# Minibinder edits against a cupin domain protein

The target is a cupin type-2 domain-containing protein from Sphingomonadaceae.

Target sequence: MRTAGCTTIPTPVHGAPTSGGGDHLEAALRRFVNGETLSPHDDHAFEEVAAVLEGEFHVEAAGEVYDLSTGEGIVIPPGEPREWRCDGENGGLLYRVLVRVPGAPA

Starting binder: SRPEVVFTLDGRIKFYAHPRSLESEYYPYAFGAMLYIAAALGMKISPEIRREAEAALEYLRERHRPLYEIFRPIHERV

Computed backbone of the complex, before any changes:
Amino acid sequence: MRTAGCTTIPTPVHGAPTSGGGDHLEAALRRFVNGETLSPHDDHAFEEVAAVLEGEFHVEAAGEVYDLSTGEGIVIPPGEPREWRCDGENGGLLYRVLVRVPGAPA
Amino acid sequence: SRPEVVFTLDGRIKFYAHPRSLESEYYPYAFGAMLYIAAALGMKISPEIRREAEAALEYLRERHRPLYEIFRPIHERV
């Protein structure tokens, strides 16, 4: 548990890890190009919290559409399909944290 | 209805939360994830958000010990 205080956390620092996690939590810092999409079927089992660090993103989640700019984020409940698209002309940078919730729909 | 802002991390990131997330037992899990992002970005949180974070951690300590152990050290960093 001493190393738990040094939990590996993806950061936007050059050379730092861009992903981390385990059975209960996954985190990923991912760069997108303009127009790139992410439609993960498995993610619906997770509570998702994401923050736009660069660029603009379009996300369909929980039956609604969100256009998020740099400095905005979203909380998406488990059991909801979701689809991300980068709309930033120069791409974008998205931090996603997925938390597996016991008893959430598969 | 339109999702509403739940809180901001030091005024730099605003989160929109679907009403089902706000009214579900999953809210403490989402709060932990927001702290995870705050720590990753080197951000600090307000006393109000810290109080909510402590409540979320207390819930997780009783209901999901592995996630509590992940989030507890992170909460101490923000």

Every structure and binding effect described here was predicted by computer, not measured.

## Helices 1 and 3 against the target's strands

The first mutant changed Tyr26 to Phe and Ala40 to Leu in the binder's helix 1. Tyr26 lay against the target's Pro78 and Val101, and Ala40 against its Tyr95. The mutant ranked far below the starting design. Both new residues kept the same partners, so the contacts do not explain the drop.

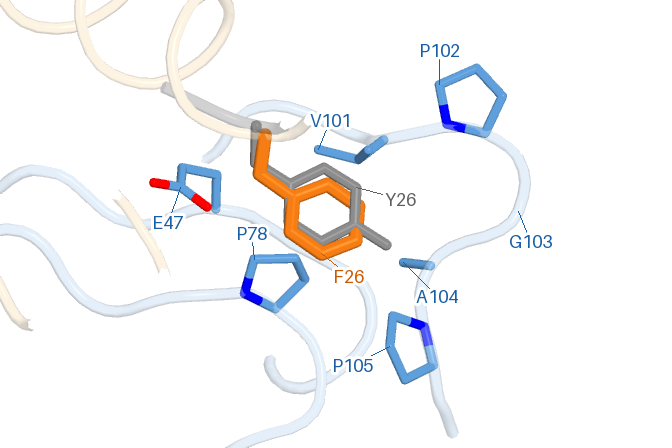
Tyr26 to Phe near the target's Pro78 and Val101, with the old side chain gray, the new one orange and target residues blue. The close-ups each come from a single predicted structure, whose polar contacts are dashed; only those that persist from model to model count as bonds in the text.

Next came Tyr36 to Phe in helix 1 and Phe71 to His in helix 3. Tyr36 hydrogen-bonded to the backbone of the target's Thr8 and touched Ile9, Leu25, Ala27 and Val97, while Phe71 also rested on Leu25. The pair was predicted to be very harmful, and the binder could not be placed reliably. Losing the hydroxyl or putting a polar ring against leucine could each have contributed.

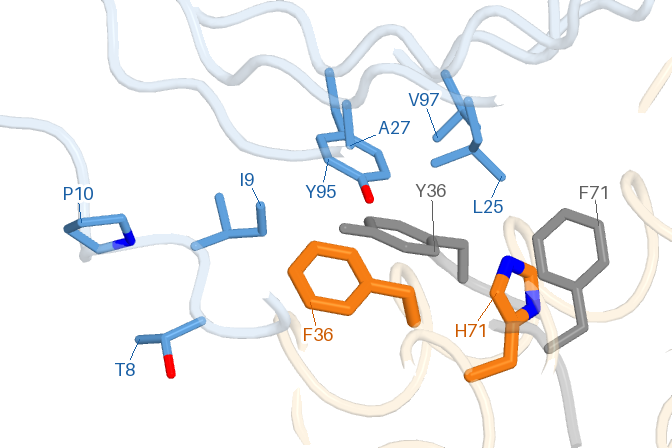
Tyr36 to Phe and Phe71 to His, with the target's Thr8, Ile9, Leu25 and Val97.

Met34 to Leu and Ala39 to His altered the fringe of helix 1. Met34 only grazed the target's Val49 and Val75, and Ala39 its Ile9. This mutant came out ahead in the prediction and became the running best, so both edits were carried forward. Leu34 settled against Val49, while His39 found no lasting partner. Elsewhere, the binder's Ser21 gained a hydrogen bond to the Val75 backbone, Tyr29 reached Glu47 and Phe71 reached Val99, though Ile37 left Val49. Leucine may fit better than flexible methionine, but neither edit was tested alone.

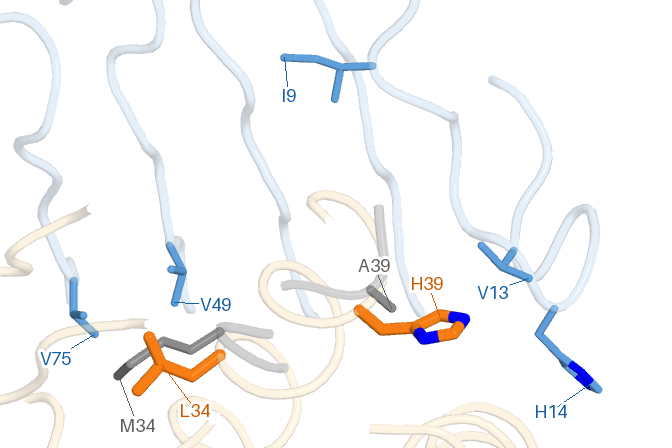
Met34 to Leu and Ala39 to His, with the target's Ile9, Val49 and Val75.

Ala33 to Gly removed a helix 1 methyl group that touched the target's Val49. The mutant ranked far lower than the running best, with no dependable bound structure. Glycine probably left a gap in the hydrophobic contact and loosened the helix.

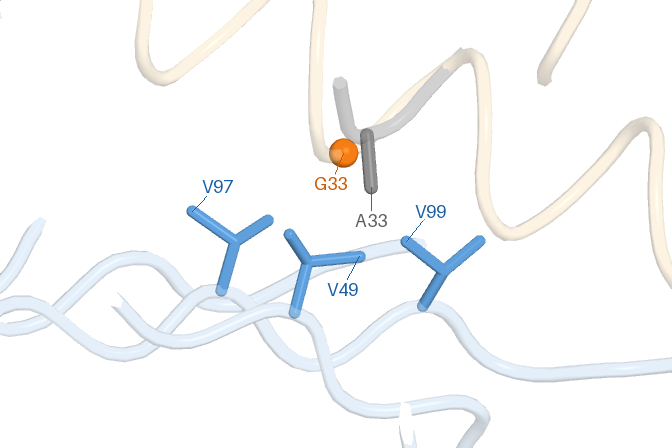
Ala33 to Gly beside the target's Val49, Val97 and Val99.

Tyr36 to Phe was then tried alone. In the running best, Tyr36 touched the target's Pro17, Leu25, Ala27 and Val97, and no longer bonded to Thr8. The edit was predicted to be harmless, ranking about level, and was not kept. Phe36 held the same partners and the binder's Ile37 regained Val49, so the ring seemed sufficient here. That casts suspicion on His71 in the earlier pair, although the hydroxyl still had a partner in that background.

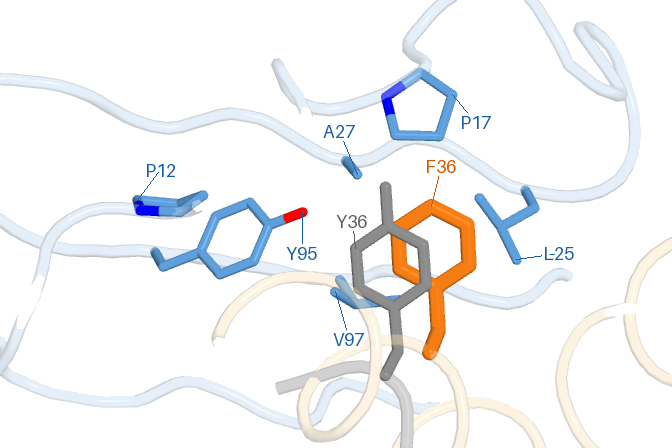
Tyr36 to Phe among the target's Pro17, Leu25, Ala27 and Val97.

## Helix 1 and the surface around Glu47 and Val49

Another mutant combined Tyr29 to Leu with Ala40 to Trp. Tyr29 spanned the target's Glu47, Val99, Val101 and Pro102, and Ala40 sat against Tyr95. It came out far behind in the prediction. The binder shifted, leaving Leu29 with only Val99 and Trp40 against Leu53 and Leu93, while its Ile13 and Ala30 lost contacts. Shrinking one side chain and greatly enlarging another may have tilted the helix.

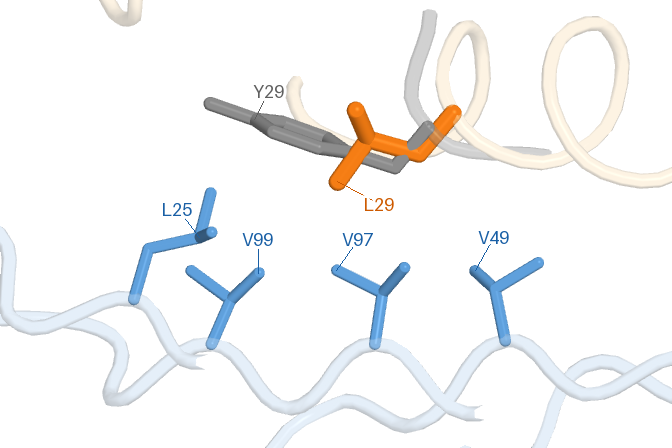
Tyr29 to Leu near the target's Val97 and Val99, with the old binder laid onto the new pose.

Leu34 to Phe enlarged a side chain that leaned on the target's Val49. The prediction treated this as very harmful and gave no trustworthy placement. A rigid ring was probably too bulky for a space that had accommodated methionine and leucine.

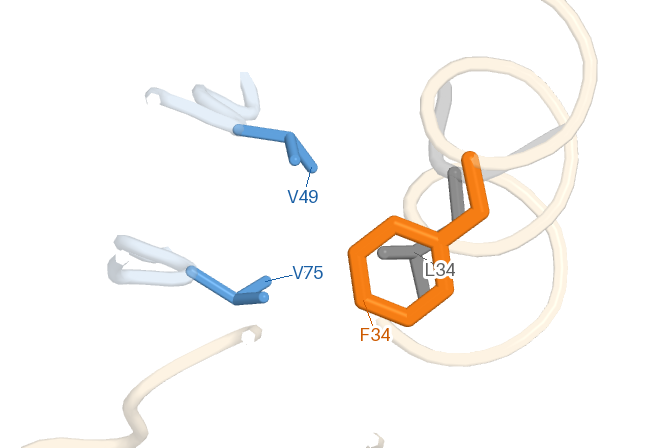
Leu34 to Phe by the target's Val49 and Val75, with the mutant laid onto the earlier design's pose.

Tyr26 to Asp replaced a ring that covered the target's Pro78, Val101 and Pro105. This mutant ranked lower. Asp26 retained only Pro78 and brought a negative charge close to the target's Glu47. Lost nonpolar contact and charge repulsion were both plausible costs.

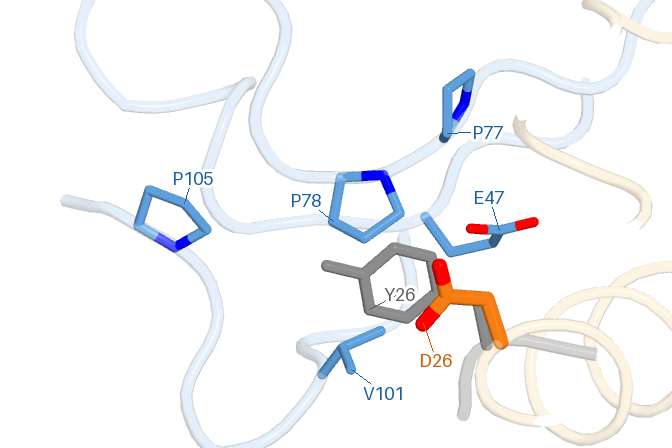
Tyr26 to Asp, with the target's Glu47, Pro78, Val101 and Pro105.

Ile13 to Pro, in the binder's strand 2, was paired with Tyr29 to Asn. Ile13 touched the target's Ala51 and Glu72, and Tyr29 the patch formed by Glu47, Val99, Val101 and Pro102. The mutant fell far behind in the prediction, and its position on the target was uncertain. Proline could distort the strand just where it pairs with the target, and asparagine offers little of tyrosine's nonpolar surface.

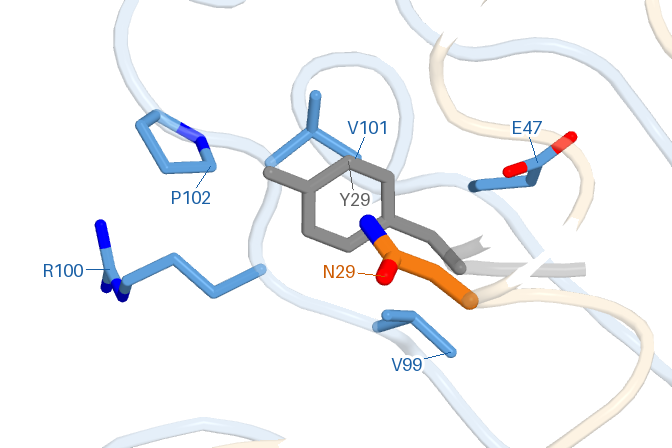
Tyr29 to Asn near the target's Glu47, Val99, Val101 and Pro102.

Ala30 to Asn and Leu34 to Ile changed neighboring turns of helix 1, which contacted the target's Glu47 and Val49 respectively. Together they ranked much lower. Asn30 hydrogen-bonded to Glu47 and reached Val49 and Val75, but Ile34 only brushed Val49. The binder's Ala17 and Ser21 lost Val75, and its Arg20 lost Pro77. The larger residue at 30 may have pushed that stretch away, though isoleucine's different branching could also have mattered.

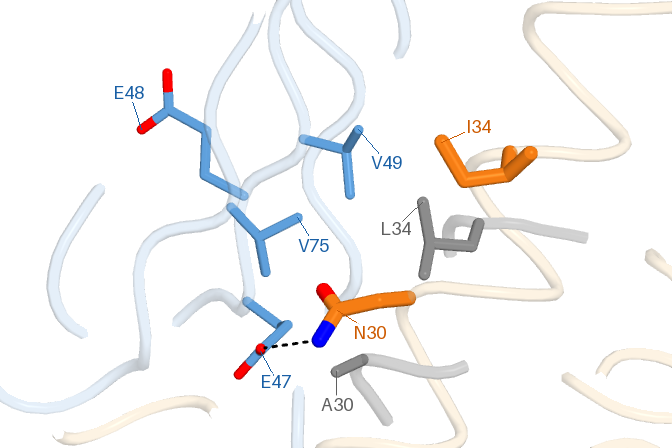
Ala30 to Asn and Leu34 to Ile, with the target's Glu47, Val49 and Val75.

## The N-terminal loop and the residues facing Glu47

Pro3 to Ala altered the binder's N-terminal loop, where the proline had no consistent target contact in the running best. The mutant ranked higher and became the new running best, with Ala3 retained from then on. Ala3 made a backbone hydrogen bond to the target's Tyr66 and touched both Tyr66 and Ile74. The binder's Arg2 gained a salt bridge with Glu64 and contact with Tyr66, while Ser21 let go of Val75 and Pro77. Unlike proline, alanine has a backbone NH and freedom to rotate, which likely let the terminus lie along the target's strand.

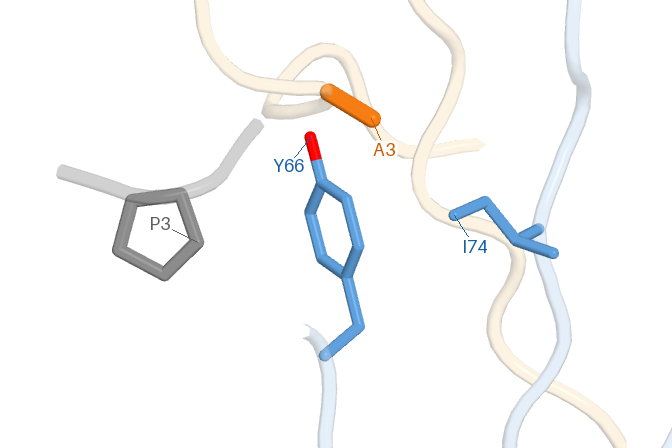
Pro3 to Ala beside the target's Tyr66 and Ile74, with the old binder laid onto the new pose.

Tyr29 to Glu was a single edit to the ring lying across the target's Glu47, Val99, Val101 and Pro102. It was predicted to do a great deal of harm. Glu29 kept the valines but lost Pro102 and put a like charge near Glu47, whose hydrogen bond to the binder's Ser21 disappeared. Repulsion probably contributed, and the earlier Leu and Asn mutants were consistent with the ring itself mattering too.

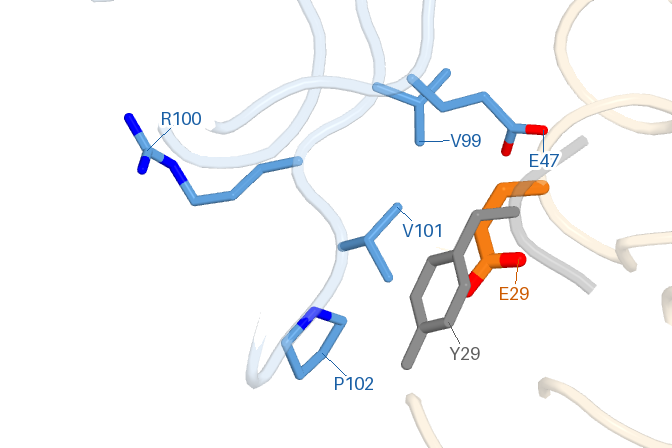
Tyr29 to Glu facing the target's Glu47, Val99, Val101 and Pro102.

Ala30 to Arg came with Ile74 to Gln in the binder's helix 3. Ala30 touched the target's Glu47, whereas the binder's Ile74 had no regular partner. The pair came out behind in the prediction. Arg30 formed a salt bridge with Glu47 and touched Val75, and Gln74 skimmed His14. However, the binder's Arg2 salt bridge and Ala3 hydrogen bond were lost, as was Phe15's contact with Val75. Making room for arginine may have cost more than the charge pair returned, though Gln74's share is unknown.

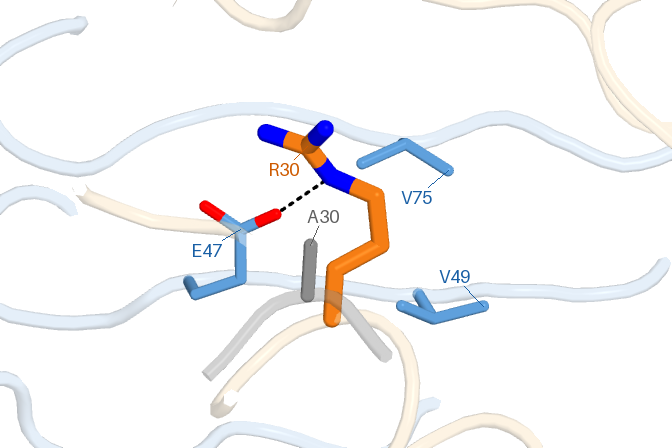
Ala30 to Arg, with the target's Glu47, Val49 and Val75.

## The Arg20 loop, helix 3 and the hydrophobic center

Arg20 to Gln was combined with Phe71 to Tyr. From a binder loop, Arg20 touched the target's Pro77, hydrogen-bonded to the Pro78 backbone and formed a salt bridge with Glu80, while Phe71 rested on Leu25 and Val99. The mutant ranked far lower. Gln20 kept only Pro77, and Tyr71 only Leu25. Removing the charge and adding a hydroxyl at a nonpolar patch could both have hurt.

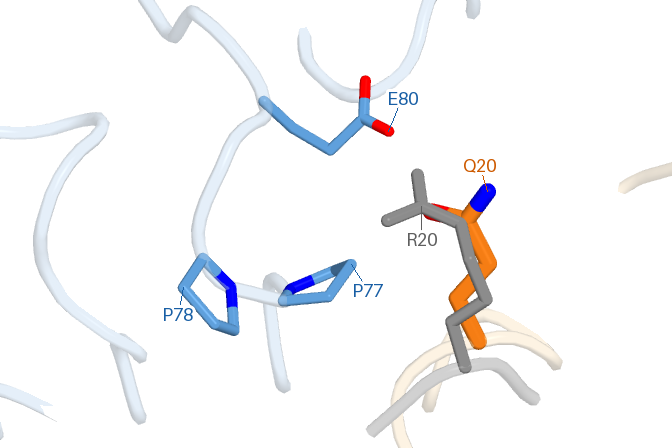
Arg20 to Gln next to the target's Pro77, Pro78 and Glu80.

Ala30 to Leu and Phe71 to Trp enlarged the binder's residues facing the target's Glu47 and its Leu25 and Val99 patch, respectively. The prediction put this mutant far behind and could not settle on a bound arrangement. Crowding at either site was a plausible cause.

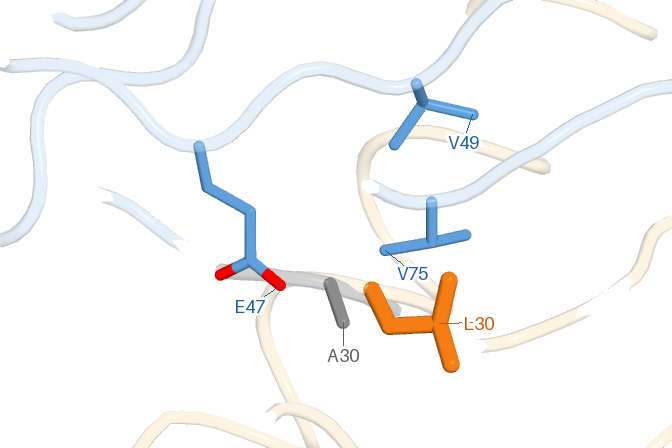
Ala30 to Leu near the target's Glu47, Val49 and Val75.

Leu67 to Ile moved the branch point of a helix 3 side chain that touched the target's His24 and Val99. Modest as it looked, the edit was predicted to be very harmful. Ile67 kept both partners and added Leu25, so its own contacts do not explain the result. Farther off, the binder's Arg2 lost Tyr66, Ala3 lost its hydrogen bond and Phe15 lost Val75. Branching next to the backbone may have disturbed the helix and the binder's overall seating.

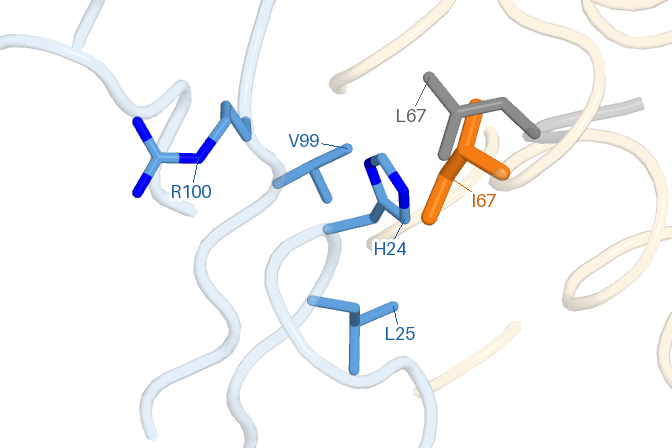
Leu67 to Ile among the target's His24, Leu25 and Val99.

Ile13 to Thr was tried with Leu34 to Ile. Ile13 contacted the target's Ala51, Gly71 and Glu72, and Leu34 its Val49. This mutant ranked much lower than the running best. Thr13 held only Gly71, while Ile34 touched Val49 and Val75. The binder's Phe15 lost Val75, and Arg2 lost its salt bridge. Threonine's smaller, more polar side chain was a likely cost, but Ile34 had appeared in another unfavorable pair and could not be cleared.

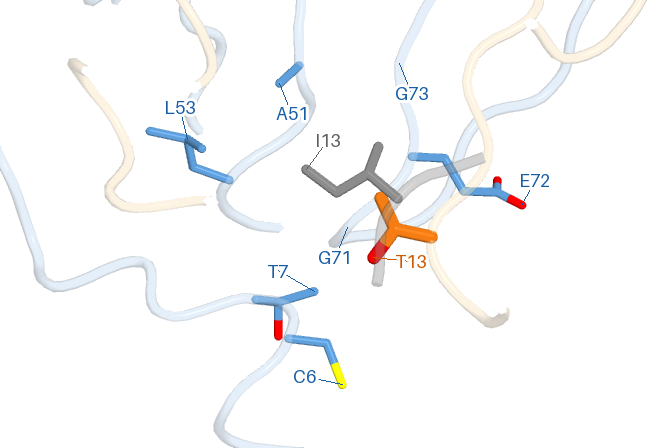
Ile13 to Thr by the target's Ala51, Gly71 and Glu72.

Ala33 to Ile was joined with Pro73 to Asn in helix 3. Ala33 sat against the target's Val49, and the binder's Pro73 made no persistent contact. The pair came out far behind in the prediction, without a reliable model of the complex. Together with the glycine result, this suggested a space sized for a methyl group at 33, although Asn73 may have affected the fold.

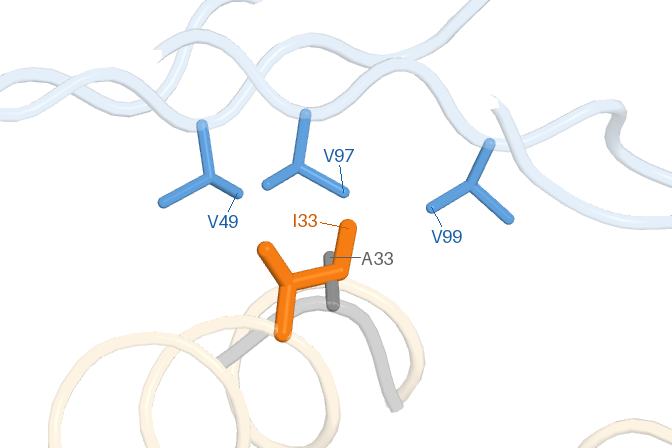
Ala33 to Ile facing the target's Val49, Val97 and Val99.

## What this target wants from a binder

The best design overall carried Pro3 to Ala, Met34 to Leu and Ala39 to His. It ranked far higher than the start, and its interface was predicted with confidence.

Final binder: SRAEVVFTLDGRIKFYAHPRSLESEYYPYAFGALLYIAHALGMKISPEIRREAEAALEYLRERHRPLYEIFRPIHERV

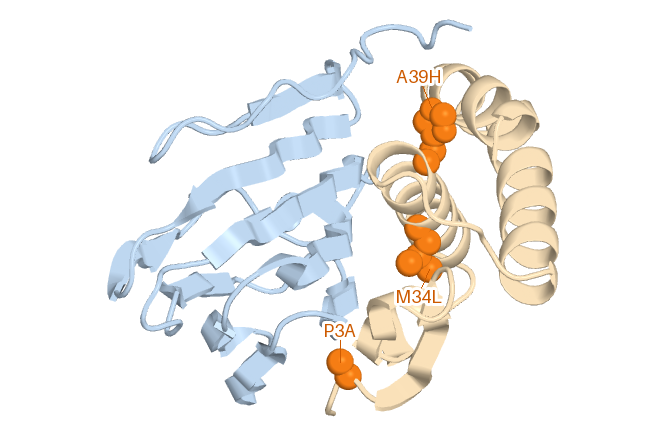
The whole final complex, with the target pale blue, the binder pale orange and side chains that differ from the start as orange spheres.

The predictions favored a binder strand paired with the target's edge, with Lys14, Tyr16 and His18 making backbone hydrogen bonds along Gly71, Gly73 and Val75. Nonpolar Ile13 and Phe15 covered the surface around the target's Ala51. At the N-terminus, alanine was preferred to proline at 3, allowing a backbone bond to the target's Tyr66 alongside Arg2's salt bridge with Glu64. Arg20 similarly matched the target's Glu80.

On helix 1, the predictions favored aromatic rings at 26 and 29 for the target's proline and valine patch, and accepted Tyr or Phe at 36. Ala33, Leu34 and Ile37 covered the target's Val49. Alanine also looked best at 30 and 40, though larger residues there were tried only alongside other edits. On helix 3, Leu67 and Phe71 suited the target's His24, Leu25 and Val99, with the same caveat for 71.

The predictions argued against acidic residues near the target's Glu47, glycine at binder position 33, phenylalanine at 34 and isoleucine at 67. Even a new hydrogen bond or salt bridge to Glu47 did not pay off when contacts elsewhere were lost.